Student: How does a binder grip a surface where greasy side chains lie among charged ones, with a strand's polar backbone alongside?

Tutor: That is the problem posed by this thioredoxin-like fold domain-containing protein from Tenacibaculum. Every structure and outcome here is a model's prediction, unverified by experiment.

Student: Here is the target: MKRLLFLFLLLTSCGVFHPTKFNDLSLNEKLLNEKRESIKFSEALKEDKNQKKTLIHLYASYCPFSQKSIKDVAKLQSESDNFNYVSLSVDHSYHDWKRELKNIPIKGKHFYLSSKGKGAIGSFLNLKKVPRFLILDEEDEI

And the starting nanobody, our first lead: QVQLVETGGGLVQPGGSLRLSCTASGFTGSPFFMTWYRQAPGKQRELVAVIFNFDGSTNYTDSVRGRFTISRDNTKNMVYLQMNSLKPEDTAVYYCNVTGTESWGQGTQVTVSS

This is the structural model for those sequences.
Amino acid sequence: MKRLLFLFLLLTSCGVFHPTKFNDLSLNEKLLNEKRESIKFSEALKEDKNQKKTLIHLYASYCPFSQKSIKDVAKLQSESDNFNYVSLSVDHSYHDWKRELKNIPIKGKHFYLSSKGKGAIGSFLNLKKVPRFLILDEEDEI
Amino acid sequence: QVQLVETGGGLVQPGGSLRLSCTASGFTGSPFFMTWYRQAPGKQRELVAVIFNFDGSTNYTDSVRGRFTISRDNTKNMVYLQMNSLKPEDTAVYYCNVTGTESWGQGTQVTVSS
């Protein structure tokens, strides 16, 4: 057991071990919904029992790459029913996000990150730029 | 000008296998995801499989899950579809697509006939 664990740690010394689930700090980060109500990220991820994976999309509505990714995700969504969609904005303010939300054709859950990606979720993901994608399995694991 | 070229289709018996290839050229940047679609006669084009560039994760429509495998070659802008345990209902023209394009290739015909 110790030899196997030690060998596993050596294998990760050349690269970062990618976590299989969000940590507690990330799950407890509070987001704002369309009514400016505060909810925890863990609550935002809850789905009815539909047995689908979740596509998480981090974006900024002012970013040209994000704008393009929004169109691409909407096209994927319109042509299949394969995912639950959770879109997280790192826009400059809640009001900027809320104003632009009417122009975002992705259906599903939409939230604003008050931390602008510099909080627990951004730290966990090592978020450097947007757009960023993440896929969760049916148990909300990475 | 984005160009998509699909190859590898053909006639195969039920239970057989085919490997489809797609070459994408003429676009700038890295696509966020690459996809395979199919269109059977008289039906709408439907998503078959998706592969995400950022982590290599995949997803499949239910009718092909466990039988089809999407993969890609990062160095050549190529995407593949390995199709195993083929059934007559898999008969269709198969198309690849990448994020950022609204154009389609000619597709490649897959016919599964008993």

Numbering runs sequentially along each chain, without an antibody scheme. Would the nanobody variant p.Phe33Leu bind less well than this lead?

Tutor: Yes, less well, by prediction. Phe33, in CDR1, rests against the target's helical Asp72 and Leu76. With leucine, the model finds no reliable pose. Perhaps a branched side chain cannot replace the ring's broad face.

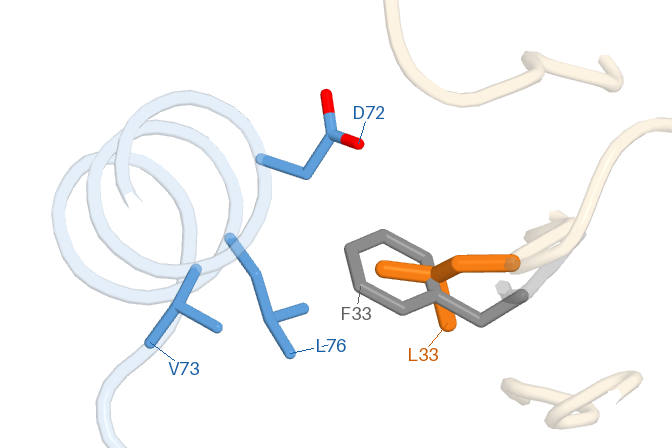
The p.Phe33Leu swap near target Asp72, Val73 and Leu76, with the old side chain gray, the new one orange and target residues blue. Dashes in these pictures mark polar contacts in a single prediction; the discussion ignores those that don't recur across predictions.

Student: Does p.Phe32Tyr undermine what the current lead does well?

Tutor: Yes, predicted binding suffers. Phe32, also in CDR1, touches the target's Ser69, Pro131 and Phe133. Tyrosine leaves the placement uncertain, possibly because the ring's tip has no room for a hydroxyl.

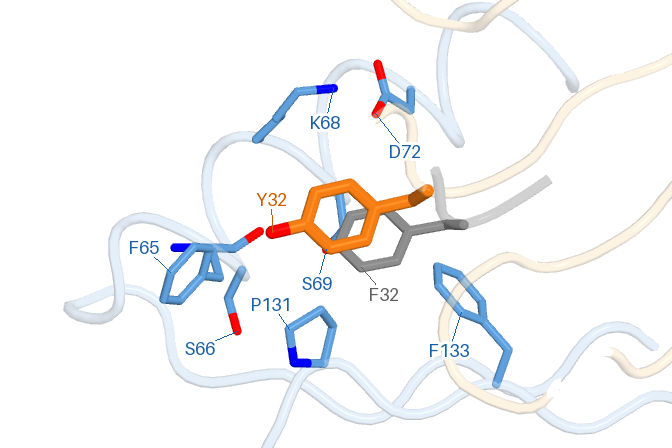
The p.Phe32Tyr swap, with target residues including Ser69, Pro131 and Phe133.

Student: Suppose someone swaps in p.Phe52Tyr. Is that an upgrade?

Tutor: No, a large predicted downgrade. Phe52 of CDR2 sits among the target's Leu55, Leu76, Phe83 and Ile135, and tyrosine yields no trustworthy pose. Burying a hydroxyl among such greasy groups would probably cost it its water without supplying a partner.

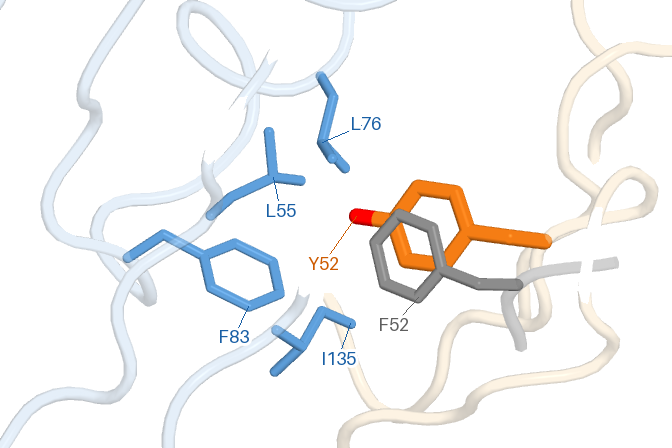
The p.Phe52Tyr swap amid target Leu55, Leu76, Phe83 and Ile135.

Student: Could p.Asp55Gly weaken the interaction?

Tutor: Unlikely; it is predicted to strengthen it, and this becomes the current lead. Neither residue at this CDR2 position keeps steady contact with the target. Elsewhere, the binder's Phe32 gains target Phe65 and Lys68, and its Phe52 gains Phe133, while its Phe54 loses Leu134. Glycine may permit a turn that seats the rings better.

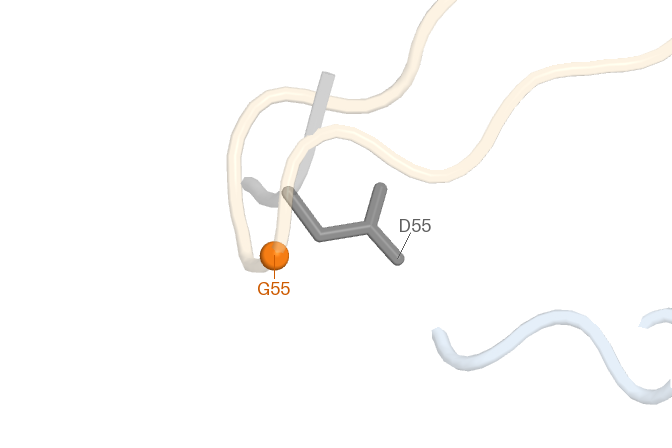
The p.Asp55Gly swap, with no target residue close enough to draw.

Student: How should p.Phe54Leu rank against the current lead?

Tutor: Below it in predicted binding. In this lead, CDR2's Phe54 lies against target Arg132, which leucine only grazes. The binder's Phe32 also loses target Lys68. An aromatic face plausibly suits arginine's flat, charged group better.

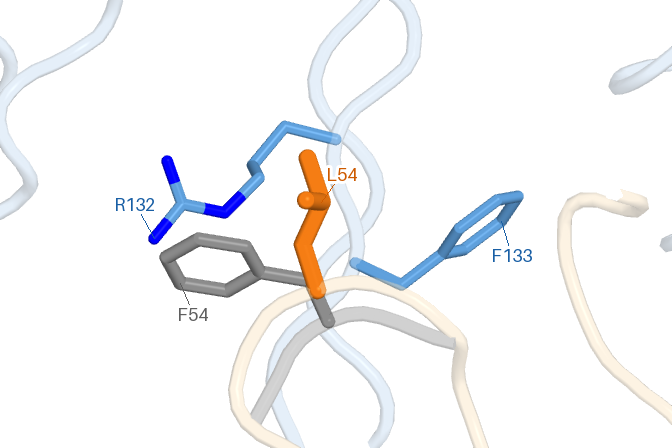
The p.Phe54Leu swap beside target Arg132 and Phe133.

Student: Explain what p.Ser57Asp does to binding.

Tutor: It impairs it in the model. Ser57, in CDR2, touches Ile135 on the target's strand. Aspartate keeps that contact and adds a hydrogen bond to Ile135's backbone, but this may not repay the cost of holding a charge against a hydrophobic residue.

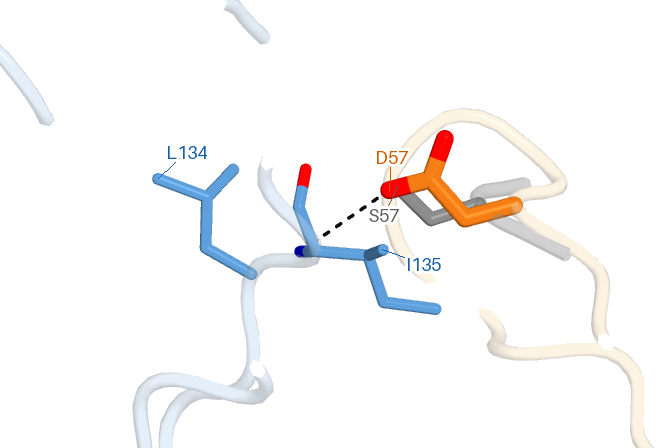
The p.Ser57Asp swap beside target Leu134 and Ile135.

Student: Would p.Phe33Met bind less well than the current lead?

Tutor: Yes, that is the prediction. The nanobody adopts a different pose, with methionine touching target Leu76 and Phe83 where the ring touched Asp72 and Leu76. As with leucine, being hydrophobic seems insufficient here.

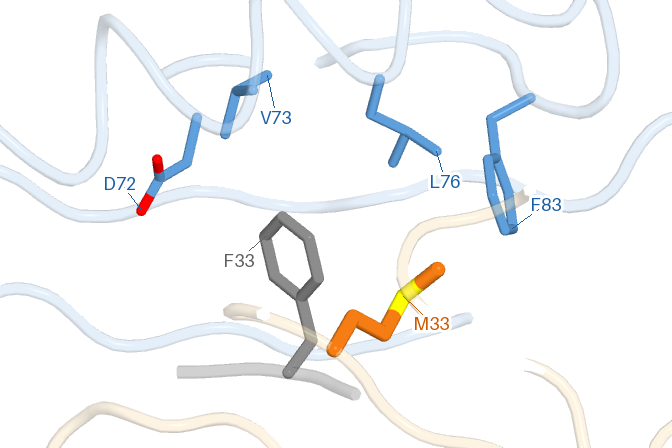
The p.Phe33Met swap with target Asp72, Val73, Leu76 and Phe83.

Student: Does p.Thr99Gly undermine the current lead?

Tutor: No, it builds on it with a large predicted gain, and it is carried forward. Thr99 in CDR3 presses on target Asp72, whereas glycine only brushes Asp72 and Lys68. The contacts alone don't explain the gain. Threonine may crowd the helix or keep water from its aspartate.

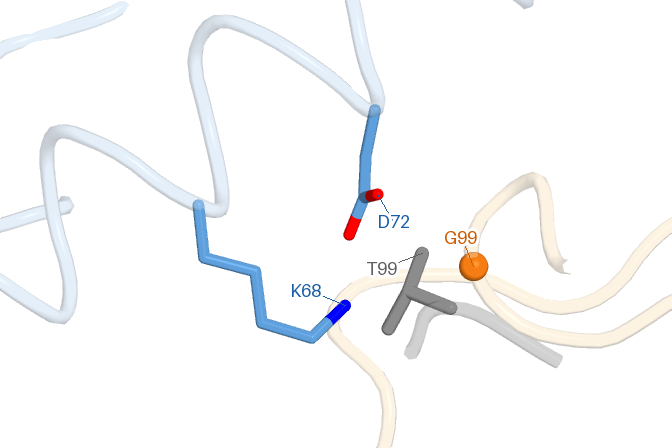
The p.Thr99Gly swap near target Lys68 and Asp72.

Student: Suppose we try p.Phe33Tyr. Would that be an upgrade?

Tutor: No, a computed downgrade. Tyrosine still touches target Leu76 and hydrogen-bonds to its backbone, but loses Asp72, and the pose shifts. The binder's Phe32 gives up target Lys68, Ser69 and Pro131 for Val73, while its Phe52 picks up Leu76 and its Phe54 picks up Phe133. With leucine and methionine also behind, I infer that a plain ring best positions the nanobody.

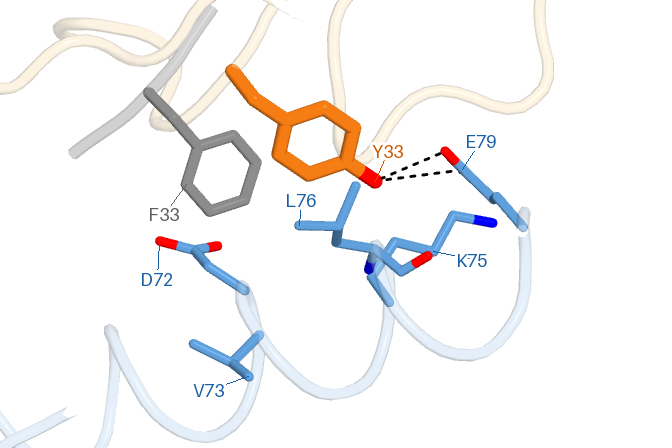
The p.Phe33Tyr swap along target Asp72, Val73, Lys75, Leu76 and Glu79.

Student: Could p.Ser57Gly weaken the interaction?

Tutor: Unlikely; predicted binding is much stronger, making this the current lead. Glycine has little of serine's contact with target Ile135, but the neighbouring binder residue, Gly56, now forms a backbone-to-backbone hydrogen bond with Ile135. Removing the side chain seems to let the main chains meet, which aspartate would hinder.

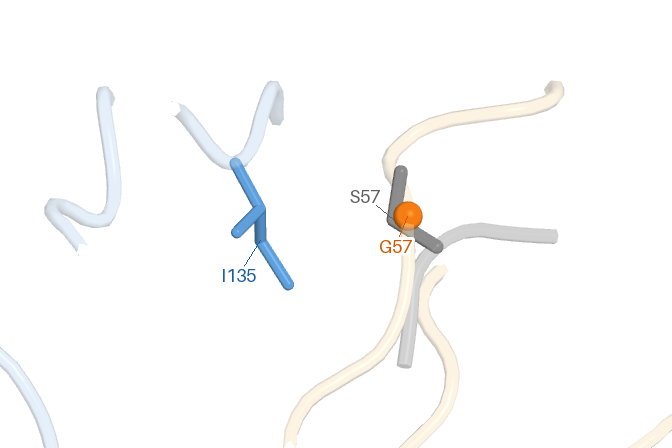
The p.Ser57Gly swap next to target Ile135.

Student: Where should p.Phe32Asn rank?

Tutor: About level in predicted binding, so the lead keeps Phe32. The ring contacts target Phe65, Lys68, Ser69, Pro131 and Phe133. Asparagine retains only Ser69 and Phe133 but hydrogen-bonds to Asp72, which may compensate. So tyrosine's earlier trouble may reflect size more than polarity, though it was tried in a different lead.

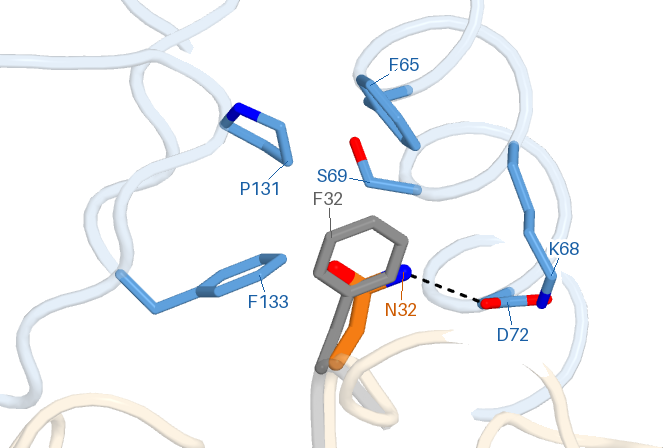
The p.Phe32Asn swap, with target residues including Ser69, Asp72 and Phe133.

Student: What does p.Gly57Pro do to binding?

Tutor: It is predicted to impair it. Proline lies against target Phe133, Leu134 and Ile135, far more than glycine touches, and the binder's Leu47 gains Asn82. However, two binder backbone hydrogen bonds disappear, Gly56 to target Ile135 and Thr58 to target Lys53, and the binder's Phe52 loses Phe83. Proline's bulk and rigidity probably obstruct the close approach that glycine allows.

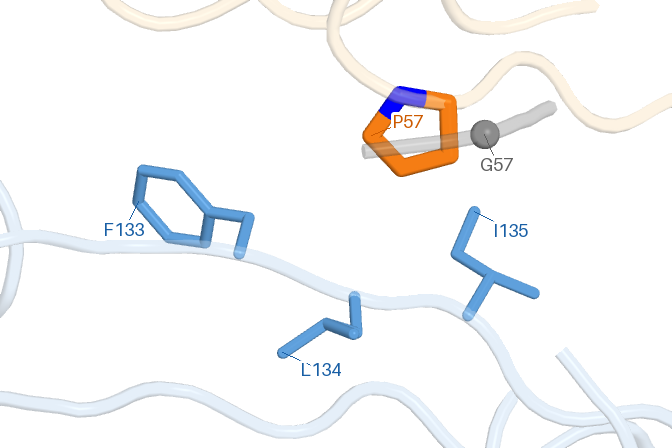
The p.Gly57Pro swap against target Phe133, Leu134 and Ile135.

Student: Would p.Val50Met bind less well than the current lead?

Tutor: Yes, according to the model. Val50 in CDR2 touches target Phe83. Methionine reaches Leu76 as well, and the binder's Asn59 gains a hydrogen bond to Lys53. But the binder's Phe33, Tyr37 and Leu47 lose packing against target Val73, Glu79 and Leu76, respectively. The longer chain may prop its neighbours away from the helix.

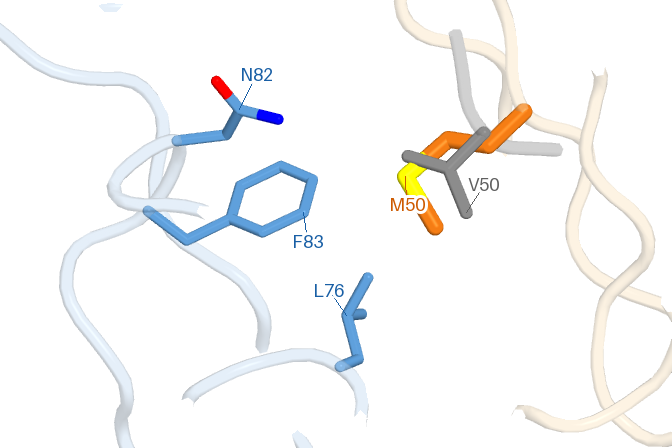
The p.Val50Met swap near target Leu76, Asn82 and Phe83.

Student: Does p.Asn59Phe undermine the current lead?

Tutor: No, it keeps pace in predicted binding, and Asn59 stays. This CDR2 asparagine touches target Lys53 and Phe83 and hydrogen-bonds to Asn82's backbone. Phenylalanine touches all three without that bond.

Elsewhere, the target's Glu79 trades a hydrogen bond with binder Tyr37 for a salt bridge with binder Arg45. The binder's Leu47 gains Asn82 and its Glu102 gains Lys75, while its Phe52 loses Phe83 and its Thr58 loses the bond to Lys53. These changes apparently cancel.

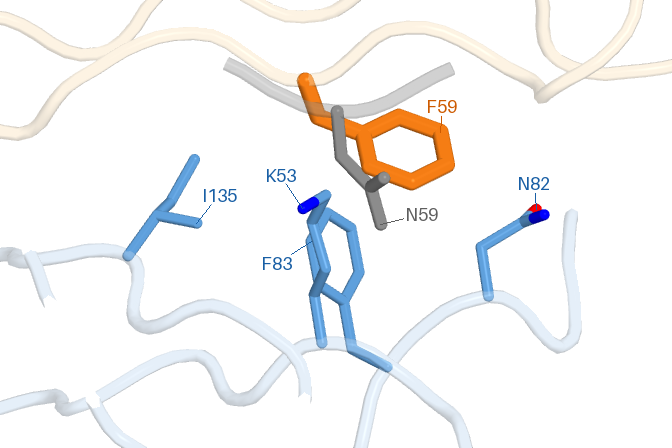
The p.Asn59Phe swap with target Lys53, Asn82, Phe83 and Ile135.

Student: Suppose p.Phe52Tyr goes into the current lead. Is it an upgrade now?

Tutor: No, again a large predicted downgrade. Phe52 now contacts target Phe133 as well as Leu55, Leu76, Phe83 and Ile135, and tyrosine again gives no dependable pose. The same result in both leads suggests that this hydrophobic patch cannot accommodate the hydroxyl.

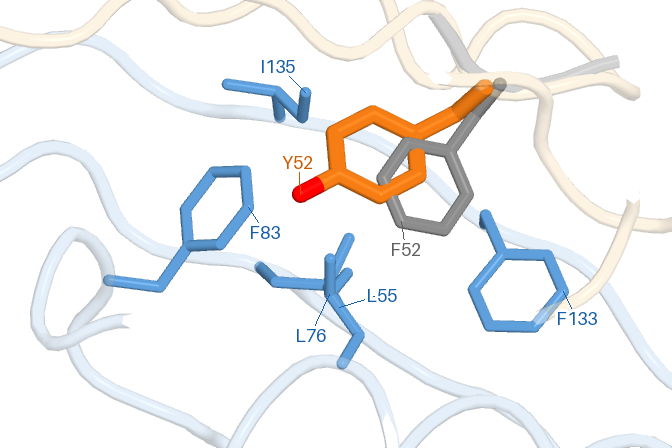
The p.Phe52Tyr variant laid onto the earlier design's pose, with target Leu55, Leu76, Phe83, Phe133 and Ile135.

Student: Which design comes out best overall?

Tutor: The one carrying p.Asp55Gly/p.Ser57Gly/p.Thr99Gly, which ranks far above the start in predicted binding and has a confidently modelled interface: QVQLVETGGGLVQPGGSLRLSCTASGFTGSPFFMTWYRQAPGKQRELVAVIFNFGGGTNYTDSVRGRFTISRDNTKNMVYLQMNSLKPEDTAVYYCNVGGTESWGQGTQVTVSS

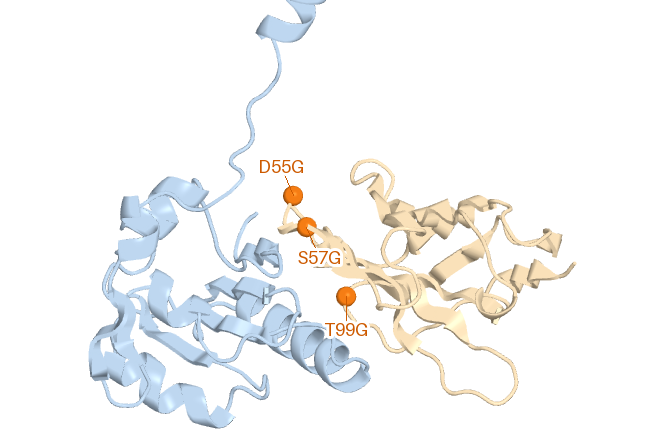
The whole final complex, with the target pale blue, the binder pale orange and side chains that differ from the start as orange spheres.

Student: So what does this target want from a binder?

Tutor: The predictions favor plain phenylalanine at binder position 52, in the hydrophobic patch around target Leu55, Phe83 and Ile135, and at 33, against the helix bearing Asp72 and Leu76. Compact valine suits 50, beside target Phe83. Phenylalanine beats leucine at 54, though it has no steady contact in the final complex. Positions 32 and 59 accept either phenylalanine or asparagine. Framework Tyr37 and Leu47 also contact the target, but no round changes them.

Around these anchors, the predictions favor glycine at binder positions 55, 57 and 99, apparently for flexibility and clearance, with Gly56's backbone bonding to target Ile135. They disfavor tyrosine at 32, 33 and 52, leucine or methionine at 33, methionine at 50, and aspartate or proline at 57. On this surface, an added contact can come at the expense of the fit around it.